# A nanobody against a sigma factor domain

The target is an RNA polymerase sigma factor 70 region 4 type 2 domain-containing protein from Eubacteriales.

Target sequence: MQNNLTLYANSKEAHFKMLYSAFDIVNNINEKIAELSSSAGDNNLSMYEIERLKNAKNELLRKRIRFIKFSAMLPYKQEKVLEMRCEKGMSWKSIATALQLGVATVKQIFNQIETDAEKYGGIF

Starting nanobody: QVQLVESGGGLVQAGGSLRLSCAASGIISGLDLVGWYRQAPGKERELVAGILVIDGDTYYADSVKGRFTISRDNAKNTVYLQMNSLKPEDTAVYYCAAYGWTPDYLKYWGQGTQVTVSS

The two are predicted to dock like this:
Amino acid sequence: MQNNLTLYANSKEAHFKMLYSAFDIVNNINEKIAELSSSAGDNNLSMYEIERLKNAKNELLRKRIRFIKFSAMLPYKQEKVLEMRCEKGMSWKSIATALQLGVATVKQIFNQIETDAEKYGGIF
Amino acid sequence: QVQLVESGGGLVQAGGSLRLSCAASGIISGLDLVGWYRQAPGKERELVAGILVIDGDTYYADSVKGRFTISRDNAKNTVYLQMNSLKPEDTAVYYCAAYGWTPDYLKYWGQGTQVTVSS
């Protein structure tokens, strides 16, 4: 139920992008809650939807906290690959050029980040 | 959005102490991680110590555990790194950094402060 927002992220890469966008997602959730709270139809269905949205927000925030701790512990170059790909939306070629690495190496670094995040737990 | 200003670096003899300060001039939410990173010549920048604002959870690199202490003064919007029992290996540029709770979700960096530990 509360996982519908996080379940829309159907790959590890998409999930990282969602976690970088958490500010916007939380604001959208808060706006929906405010709309439901102020509607003329304050009823049990609106109260259920508000509680669902609050739970989804809290789950997203818990995962973001884990993600920040995980990403902060990465070696610097690995953290840059993650940020460039998932926060800045850069292509593999642009990342490789910026870091003076081969494209295959950048992809290998990213695959390792995904594997380590899964082992760390509480992110996906 | 967020500006970070480091202070407290300098030259110190081995075994000495320094206290670094990182004053933030912007909103630091409970969801931010604030950390001290360092970069020695020829090495990658590394996280030395970090504090998560919402719960006060801390992290320390193994090389500094027991010697360095990170703390935060919420009223002053300032994060401190108390560095004791300094070693020549601690010589580096120290950077304050924060993940800001902003639309951009960007890590903000200070300009760095030099710490030099002489033998």

The site is mostly helical. It mixes nonpolar target residues, including Tyr20, Phe23, Ile68 and Ala72, with charged ones, including Asp24, Arg64, Lys69 and Glu87. Numbering runs sequentially along each chain, without an antibody scheme.

Every structure and binding outcome here is computed rather than measured. Each mutant is made from, and compared with, the best design so far: the incumbent.

## D57S and G100R

These mutations fall in CDR2 and CDR3 of the starting nanobody, which has no reliable placement on the target and so no assignable contacts. Predicted affinity is lower. The mutant also lacks a clear pose, leaving the decline unexplained, and the starting design stays.

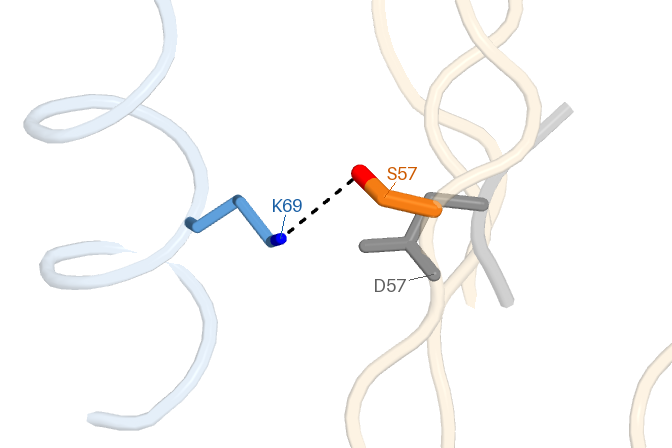
D57S near target Lys69, with the old side chain gray, the new one orange and the target's residues blue. Dashes in these pictures mark polar contacts in a single prediction; only those that persist from model to model count as bonds in the text.

## D57E

Asp57 in CDR2, still without defined contacts, lengthens by one methylene. The mutation is predicted to improve binding and is carried forward. Glu57 forms a salt bridge with target Lys69, suggesting that the extra reach brings the charges together.

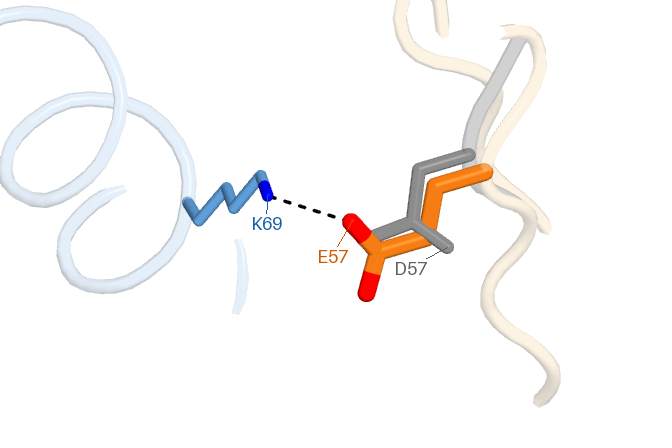
D57E beside target Lys69.

## P103I

Isoleucine replaces CDR3's Pro103, which rests on target Phe23. Predicted affinity falls sharply, and the incumbent stands. No reliable pose remains; perhaps a β-branched side chain fits this part of the loop poorly.

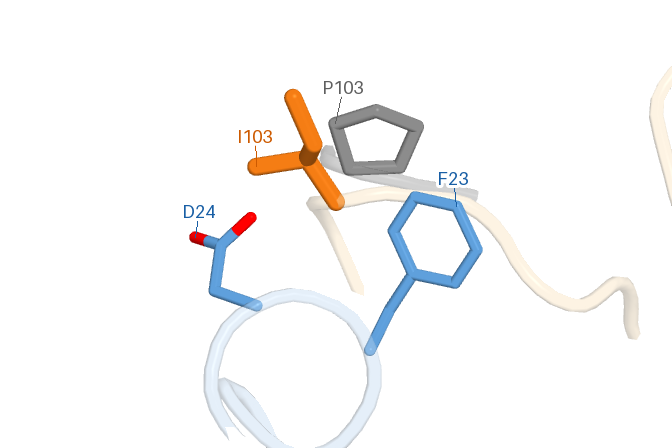
P103I with target Phe23 and Asp24.

## W101R

Arginine replaces CDR3's Trp101, which nestles among target Ala22, Phe23, Val26, Leu61 and Arg64. This is predicted to impair binding severely, so tryptophan stays. The mutant cannot be placed reliably, probably because it trades a broad aromatic ring for a positive charge in a largely nonpolar pocket edged by another arginine.

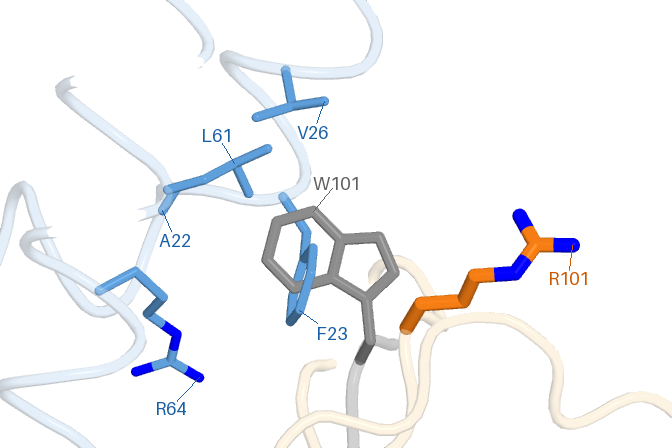
W101R among target Ala22, Phe23, Val26, Leu61 and Arg64.

## G100V and D104T

In CDR3, Gly100 grazes target Arg64 and Asp104 grazes target Glu87. With both replaced, predicted affinity is much higher, and the mutant becomes the incumbent.

Val100 makes a backbone hydrogen bond to Arg64, while Thr104 remains marginal. Binder Tyr99 gains a hydrogen bond to the backbone of target Ala72. Binder Leu106 settles onto target Tyr20 and Phe67 as its neighbor Tyr105 leaves target Tyr20 and Arg64. Valine may restrain the loop, and threonine may relieve repulsion from Glu87, but their contributions cannot be separated.

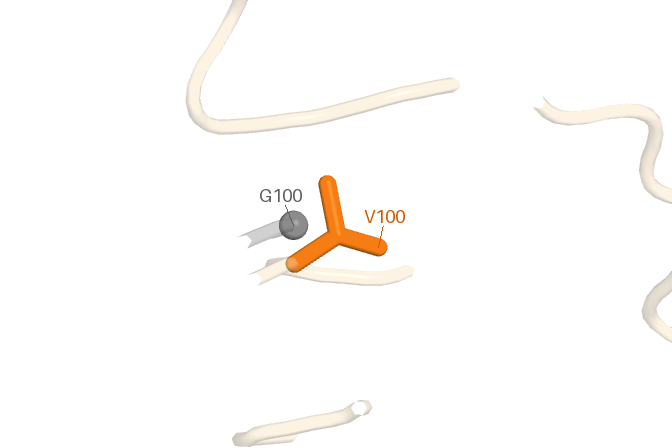
G100V, with no target residue near enough to draw.

## D32E, W101R and L106T

CDR1's Asp32 forms a salt bridge with target Arg64 and touches Ile65 and Ile68. In CDR3, Trp101 fills its pocket, while Leu106 covers target Tyr20, Phe67 and Ile68 and makes a backbone hydrogen bond to Glu87. Replacing all three greatly lowers predicted affinity, and none of the mutations is kept. No dependable pose emerges, and W101R, already damaging alone, could suffice to explain that.

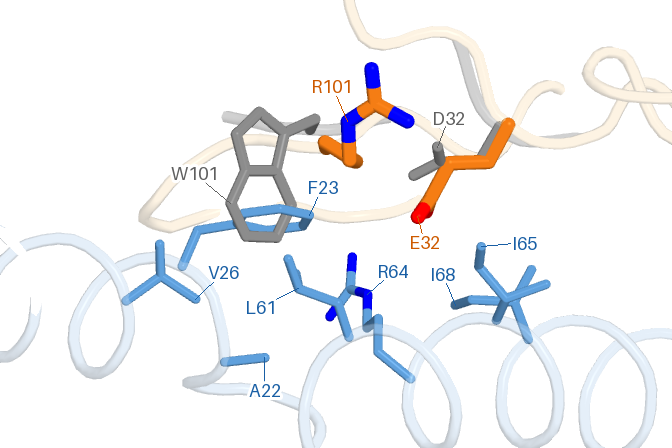
W101R and D32E with target residues including Phe23, Arg64 and Ile65.

## G56D, W101R and L106T

Gly56 in CDR2 has no persistent contact, whereas Trp101 and Leu106 both cover nonpolar target surface. The combination is predicted to impair binding greatly and is dropped. Again the placement is uncertain, and the likely cost of losing tryptophan obscures any effect of Asp56.

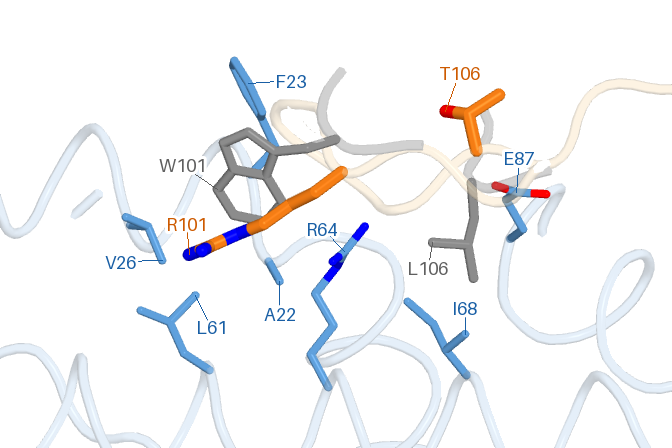
W101R and L106T, laid onto the earlier design's pose, with target residues including Phe23, Ile68 and Glu87.

## Y105L

CDR3's Tyr105, lying against target Glu87, becomes leucine. Predicted affinity is far lower, so tyrosine remains. Leu105 contacts target Tyr20 and Ile68, and binder Leu106 loses target Phe67, although binder Leu33 and Leu47 gain contacts. The new leucine may compete with its neighbor for one hydrophobic patch.

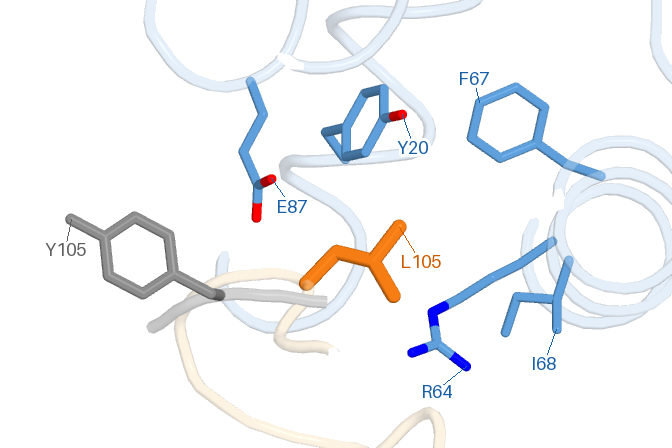
Y105L with target Tyr20, Arg64, Phe67, Ile68 and Glu87.

## L33Y, L52A and P103K

Each CDR receives one mutation. Beforehand, Leu33 touches target Ile68 and Ala72, Leu52 touches target Lys69, and Pro103 touches target Phe23. Together the changes are predicted to improve binding, giving a new incumbent.

Tyr33 keeps leucine's partners and adds Lys69, from which Ala52 largely withdraws. Lys103 retains Phe23 and forms a salt bridge with target Asp24, as suits a hydrocarbon chain with a charged tip. Binder Asp55 now pairs with Lys69, and binder Leu47 and Ile54 meet target Ala72 and Ile65 respectively, while binder Asp32 leaves Ile68. The small alanine may make room for its neighbors, though no mutation can be credited individually.

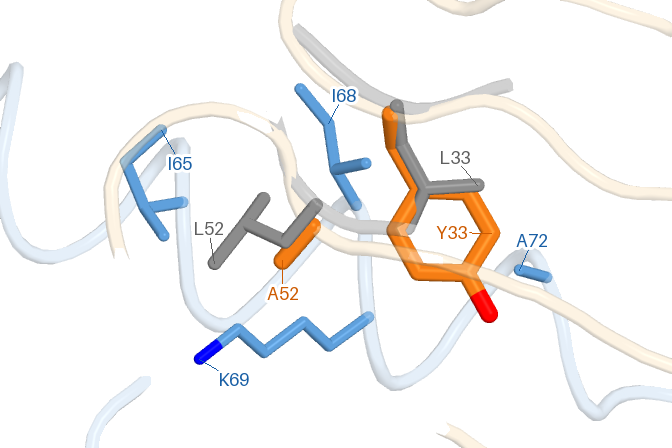
L33Y and L52A with target Ile65, Ile68, Lys69 and Ala72.

## D32E and W101R

Asp32, paired with target Arg64, is lengthened, and the pocket-filling Trp101 becomes arginine. A large drop in predicted affinity leaves the incumbent in place. Glu32 preserves the salt bridge and adds target Ile68, but Arg101 keeps only target Phe23. Binder Tyr99 and Val100 each lose a hydrogen bond, suggesting that tryptophan also positions the surrounding loop.

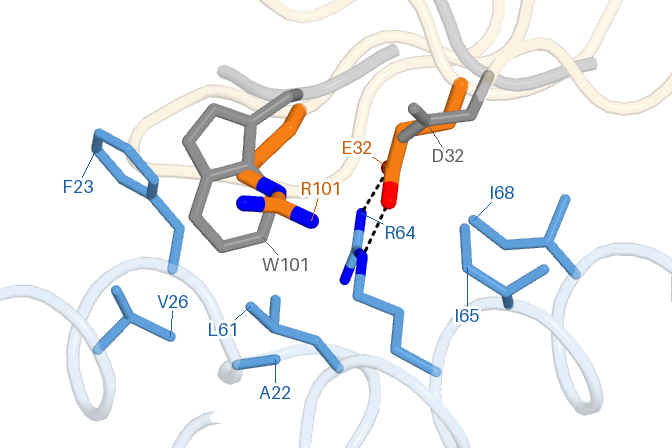
W101R and D32E with target residues including Phe23, Arg64 and Ile68.

## W101R, K103S and L106T

These mutations alter three CDR3 contacts: Trp101 in its pocket, Lys103 on target Phe23 and Asp24, and Leu106 on target Tyr20 and Ile68. They are predicted to impair binding strongly and are discarded. Arg101 packs only against target Leu61, Ser103 lacks the salt bridge, and Thr106 loses Ile68 while keeping its backbone bond to target Glu87. The loop's reduced coverage is the likely cause.

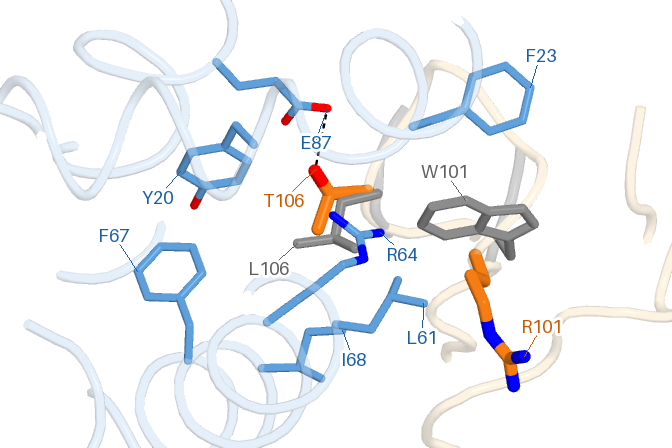
W101R and L106T with target residues including Tyr20, Leu61 and Glu87.

## W101R and T102G

Here the replacement of Trp101 in the pocket accompanies glycine at Thr102, which only brushes target Phe23. Predicted affinity is much lower, and the incumbent holds. With no clear pose, there is no sign that added flexibility accommodates arginine.

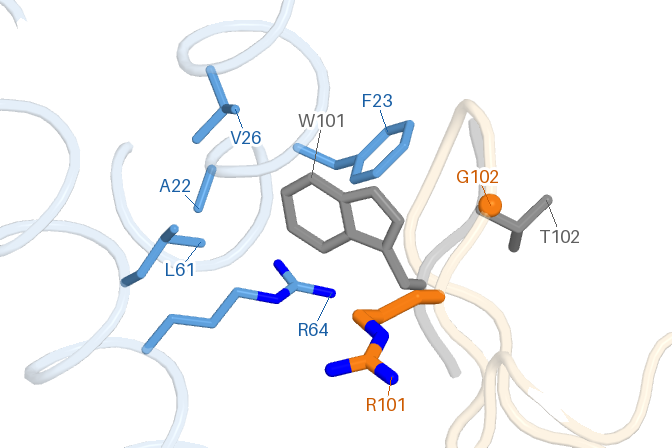
W101R and T102G with target Ala22, Phe23, Val26, Leu61 and Arg64.

## D55E

CDR2's Asp55, salt-bridged to target Lys69, becomes glutamate. Predicted affinity is essentially unchanged, and aspartate is retained. The bridge survives, while contact with target Ile65 passes from binder Ile54 to binder Asp32. Either acid apparently reaches the lysine from here.

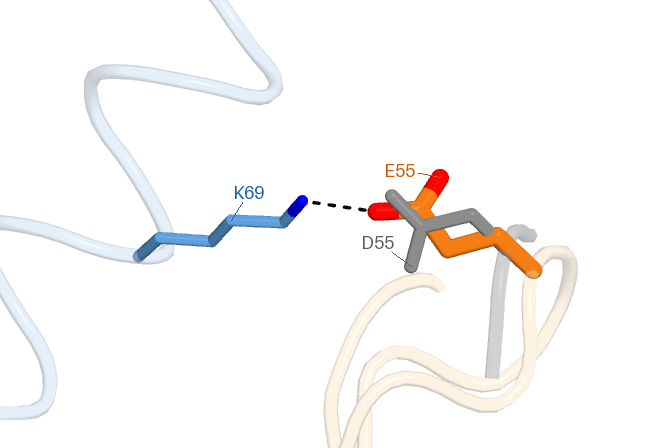
D55E beside target Lys69.

## Y105I

Isoleucine replaces Tyr105, now only skimming target Glu87. The mutation is predicted to impair binding markedly and is not kept. Ile105 lies on target Tyr20, Phe67 and Ile68, and binder Thr104 bonds to Glu87, but binder Tyr99 and Val100 lose their hydrogen bonds to target Ala72 and Arg64. As with leucine, new hydrophobic contact seems to come at the expense of the loop's arrangement.

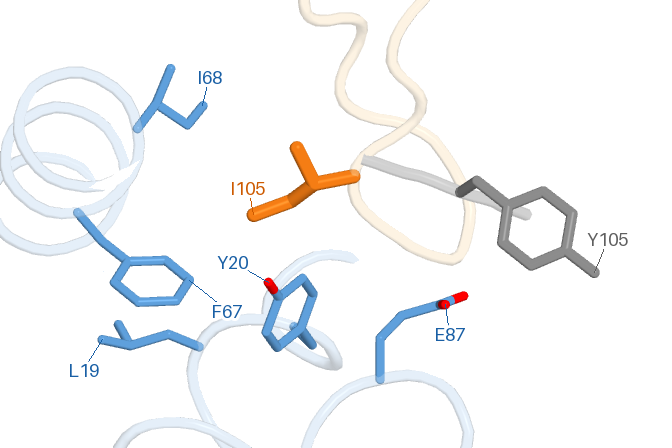
Y105I with target Leu19, Tyr20, Phe67, Ile68 and Glu87.

## W101R, T102G and K103R

All three original residues meet target Phe23, Thr102 only faintly, and Lys103 also pairs with target Asp24. Predicted affinity drops steeply, so the incumbent continues. The mutant has no trustworthy pose; conserving the charge at 103 apparently cannot offset the other changes.

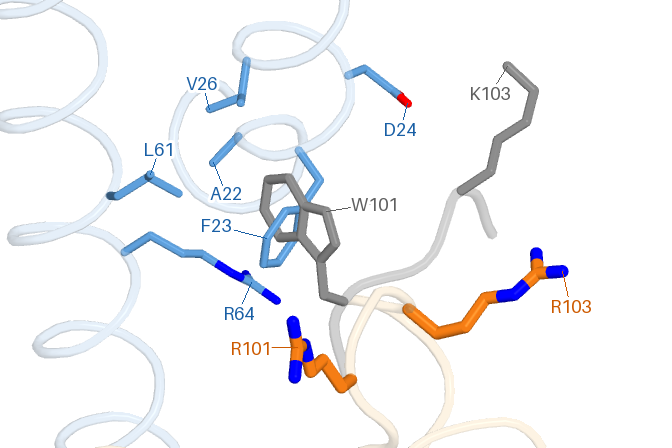
W101R and K103R with target residues including Phe23, Asp24 and Arg64.

## A52L and K103P

Ala52, barely reaching target Lys69, and Lys103, on target Phe23 and Asp24, revert to their starting identities. Predicted affinity is far lower, and neither reversion is adopted. Leu52 regains Lys69 and Pro103 keeps Phe23, but the Asp24 bridge disappears, and binder Tyr33 and Asp55 lose Lys69. Tyr33 alone therefore seems insufficient for the earlier gain.

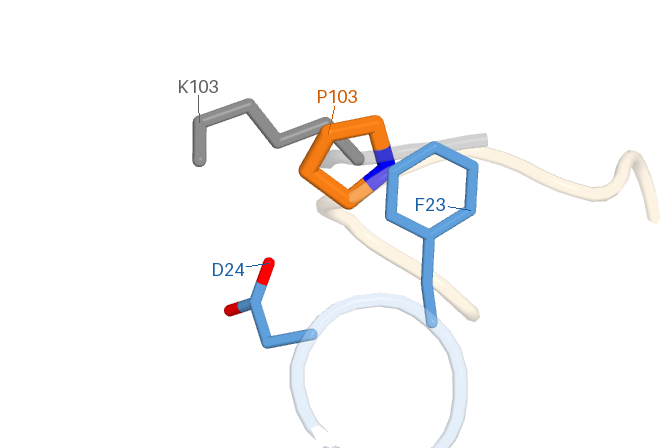
K103P with target Phe23 and Asp24.

## Y33N and W101Y

Two aromatic residues shrink: Tyr33, spanning target Ile68, Lys69 and Ala72, and Trp101 in its pocket. The pair is predicted to impair binding severely and is set aside. No reliable placement remains, plausibly because packing surface is lost, though either mutation could be responsible.

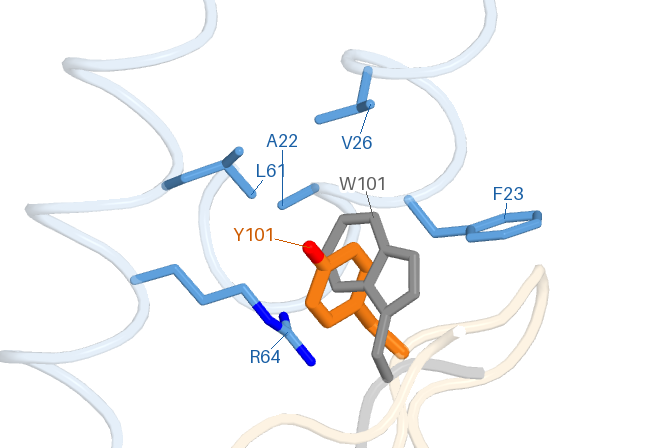
W101Y with target Ala22, Phe23, Val26, Leu61 and Arg64.

## Y33L, Y59H and L106F

Tyr33 covers target Ile68, Lys69 and Ala72, CDR2's Tyr59 touches target Met73, and Leu106 lies on target Tyr20 and Ile68. The mutant's predicted affinity is lower, and the incumbent stays. His59 keeps Met73 and Phe106 adds target Phe67, but binder Leu33 and Leu47 both miss Ala72. That loss may outweigh the added contacts, although no single cause is isolated.

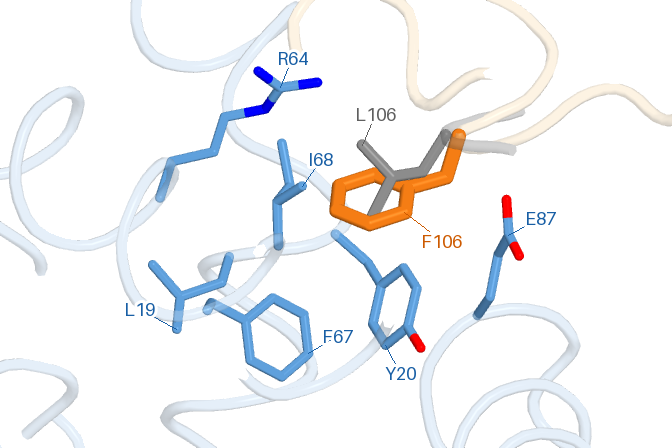
L106F with target residues including Tyr20, Phe67 and Ile68.

## The final design and what the target wants

The best design carries L33Y, L52A, D57E, G100V, P103K and D104T. Its interface is confidently modelled, and its predicted affinity is far higher than the starting nanobody's.

Final sequence: QVQLVESGGGLVQAGGSLRLSCAASGIISGLDYVGWYRQAPGKERELVAGIAVIDGETYYADSVKGRFTISRDNAKNTVYLQMNSLKPEDTAVYYCAAYVWTKTYLKYWGQGTQVTVSS

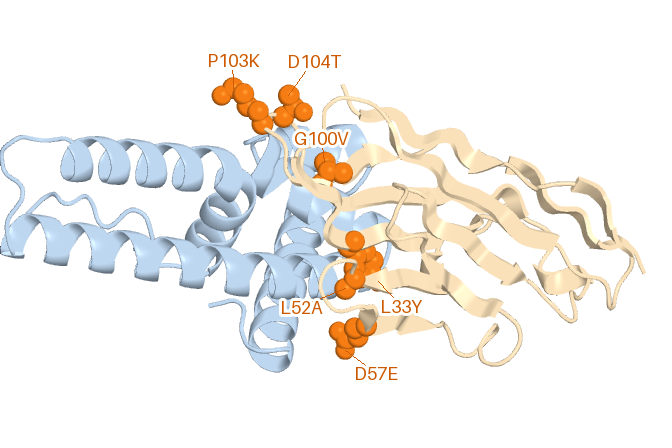
The final complex, with the target pale blue, the binder pale orange and side chains that differ from the start as orange spheres.

The predictions most clearly favor tryptophan at binder position 101, in the pocket around target Phe23. They also favor complementary charges: glutamate at 57 and either acid at 55 for target Lys69. Tyr33, a small residue at 52 and Lys103 facing target Asp24 are supported as a group, as are Val100 and Thr104.

Other modelled contacts are not tested individually. Binder Asp32 pairs with target Arg64, binder Leu106 covers target Tyr20 and Ile68, and binder Tyr99 and Lys107 engage target Glu79. Framework residues Tyr37, Glu44, Arg45, Leu47 and Trp109 extend the interface along the target from Ala72 to Lys77.

The predictions disfavor arginine at 101, isoleucine at 103, and leucine or isoleucine in place of Tyr105. Against this target, they favor preserving the arrangement of CDR3 over adding nonpolar contacts that disturb it.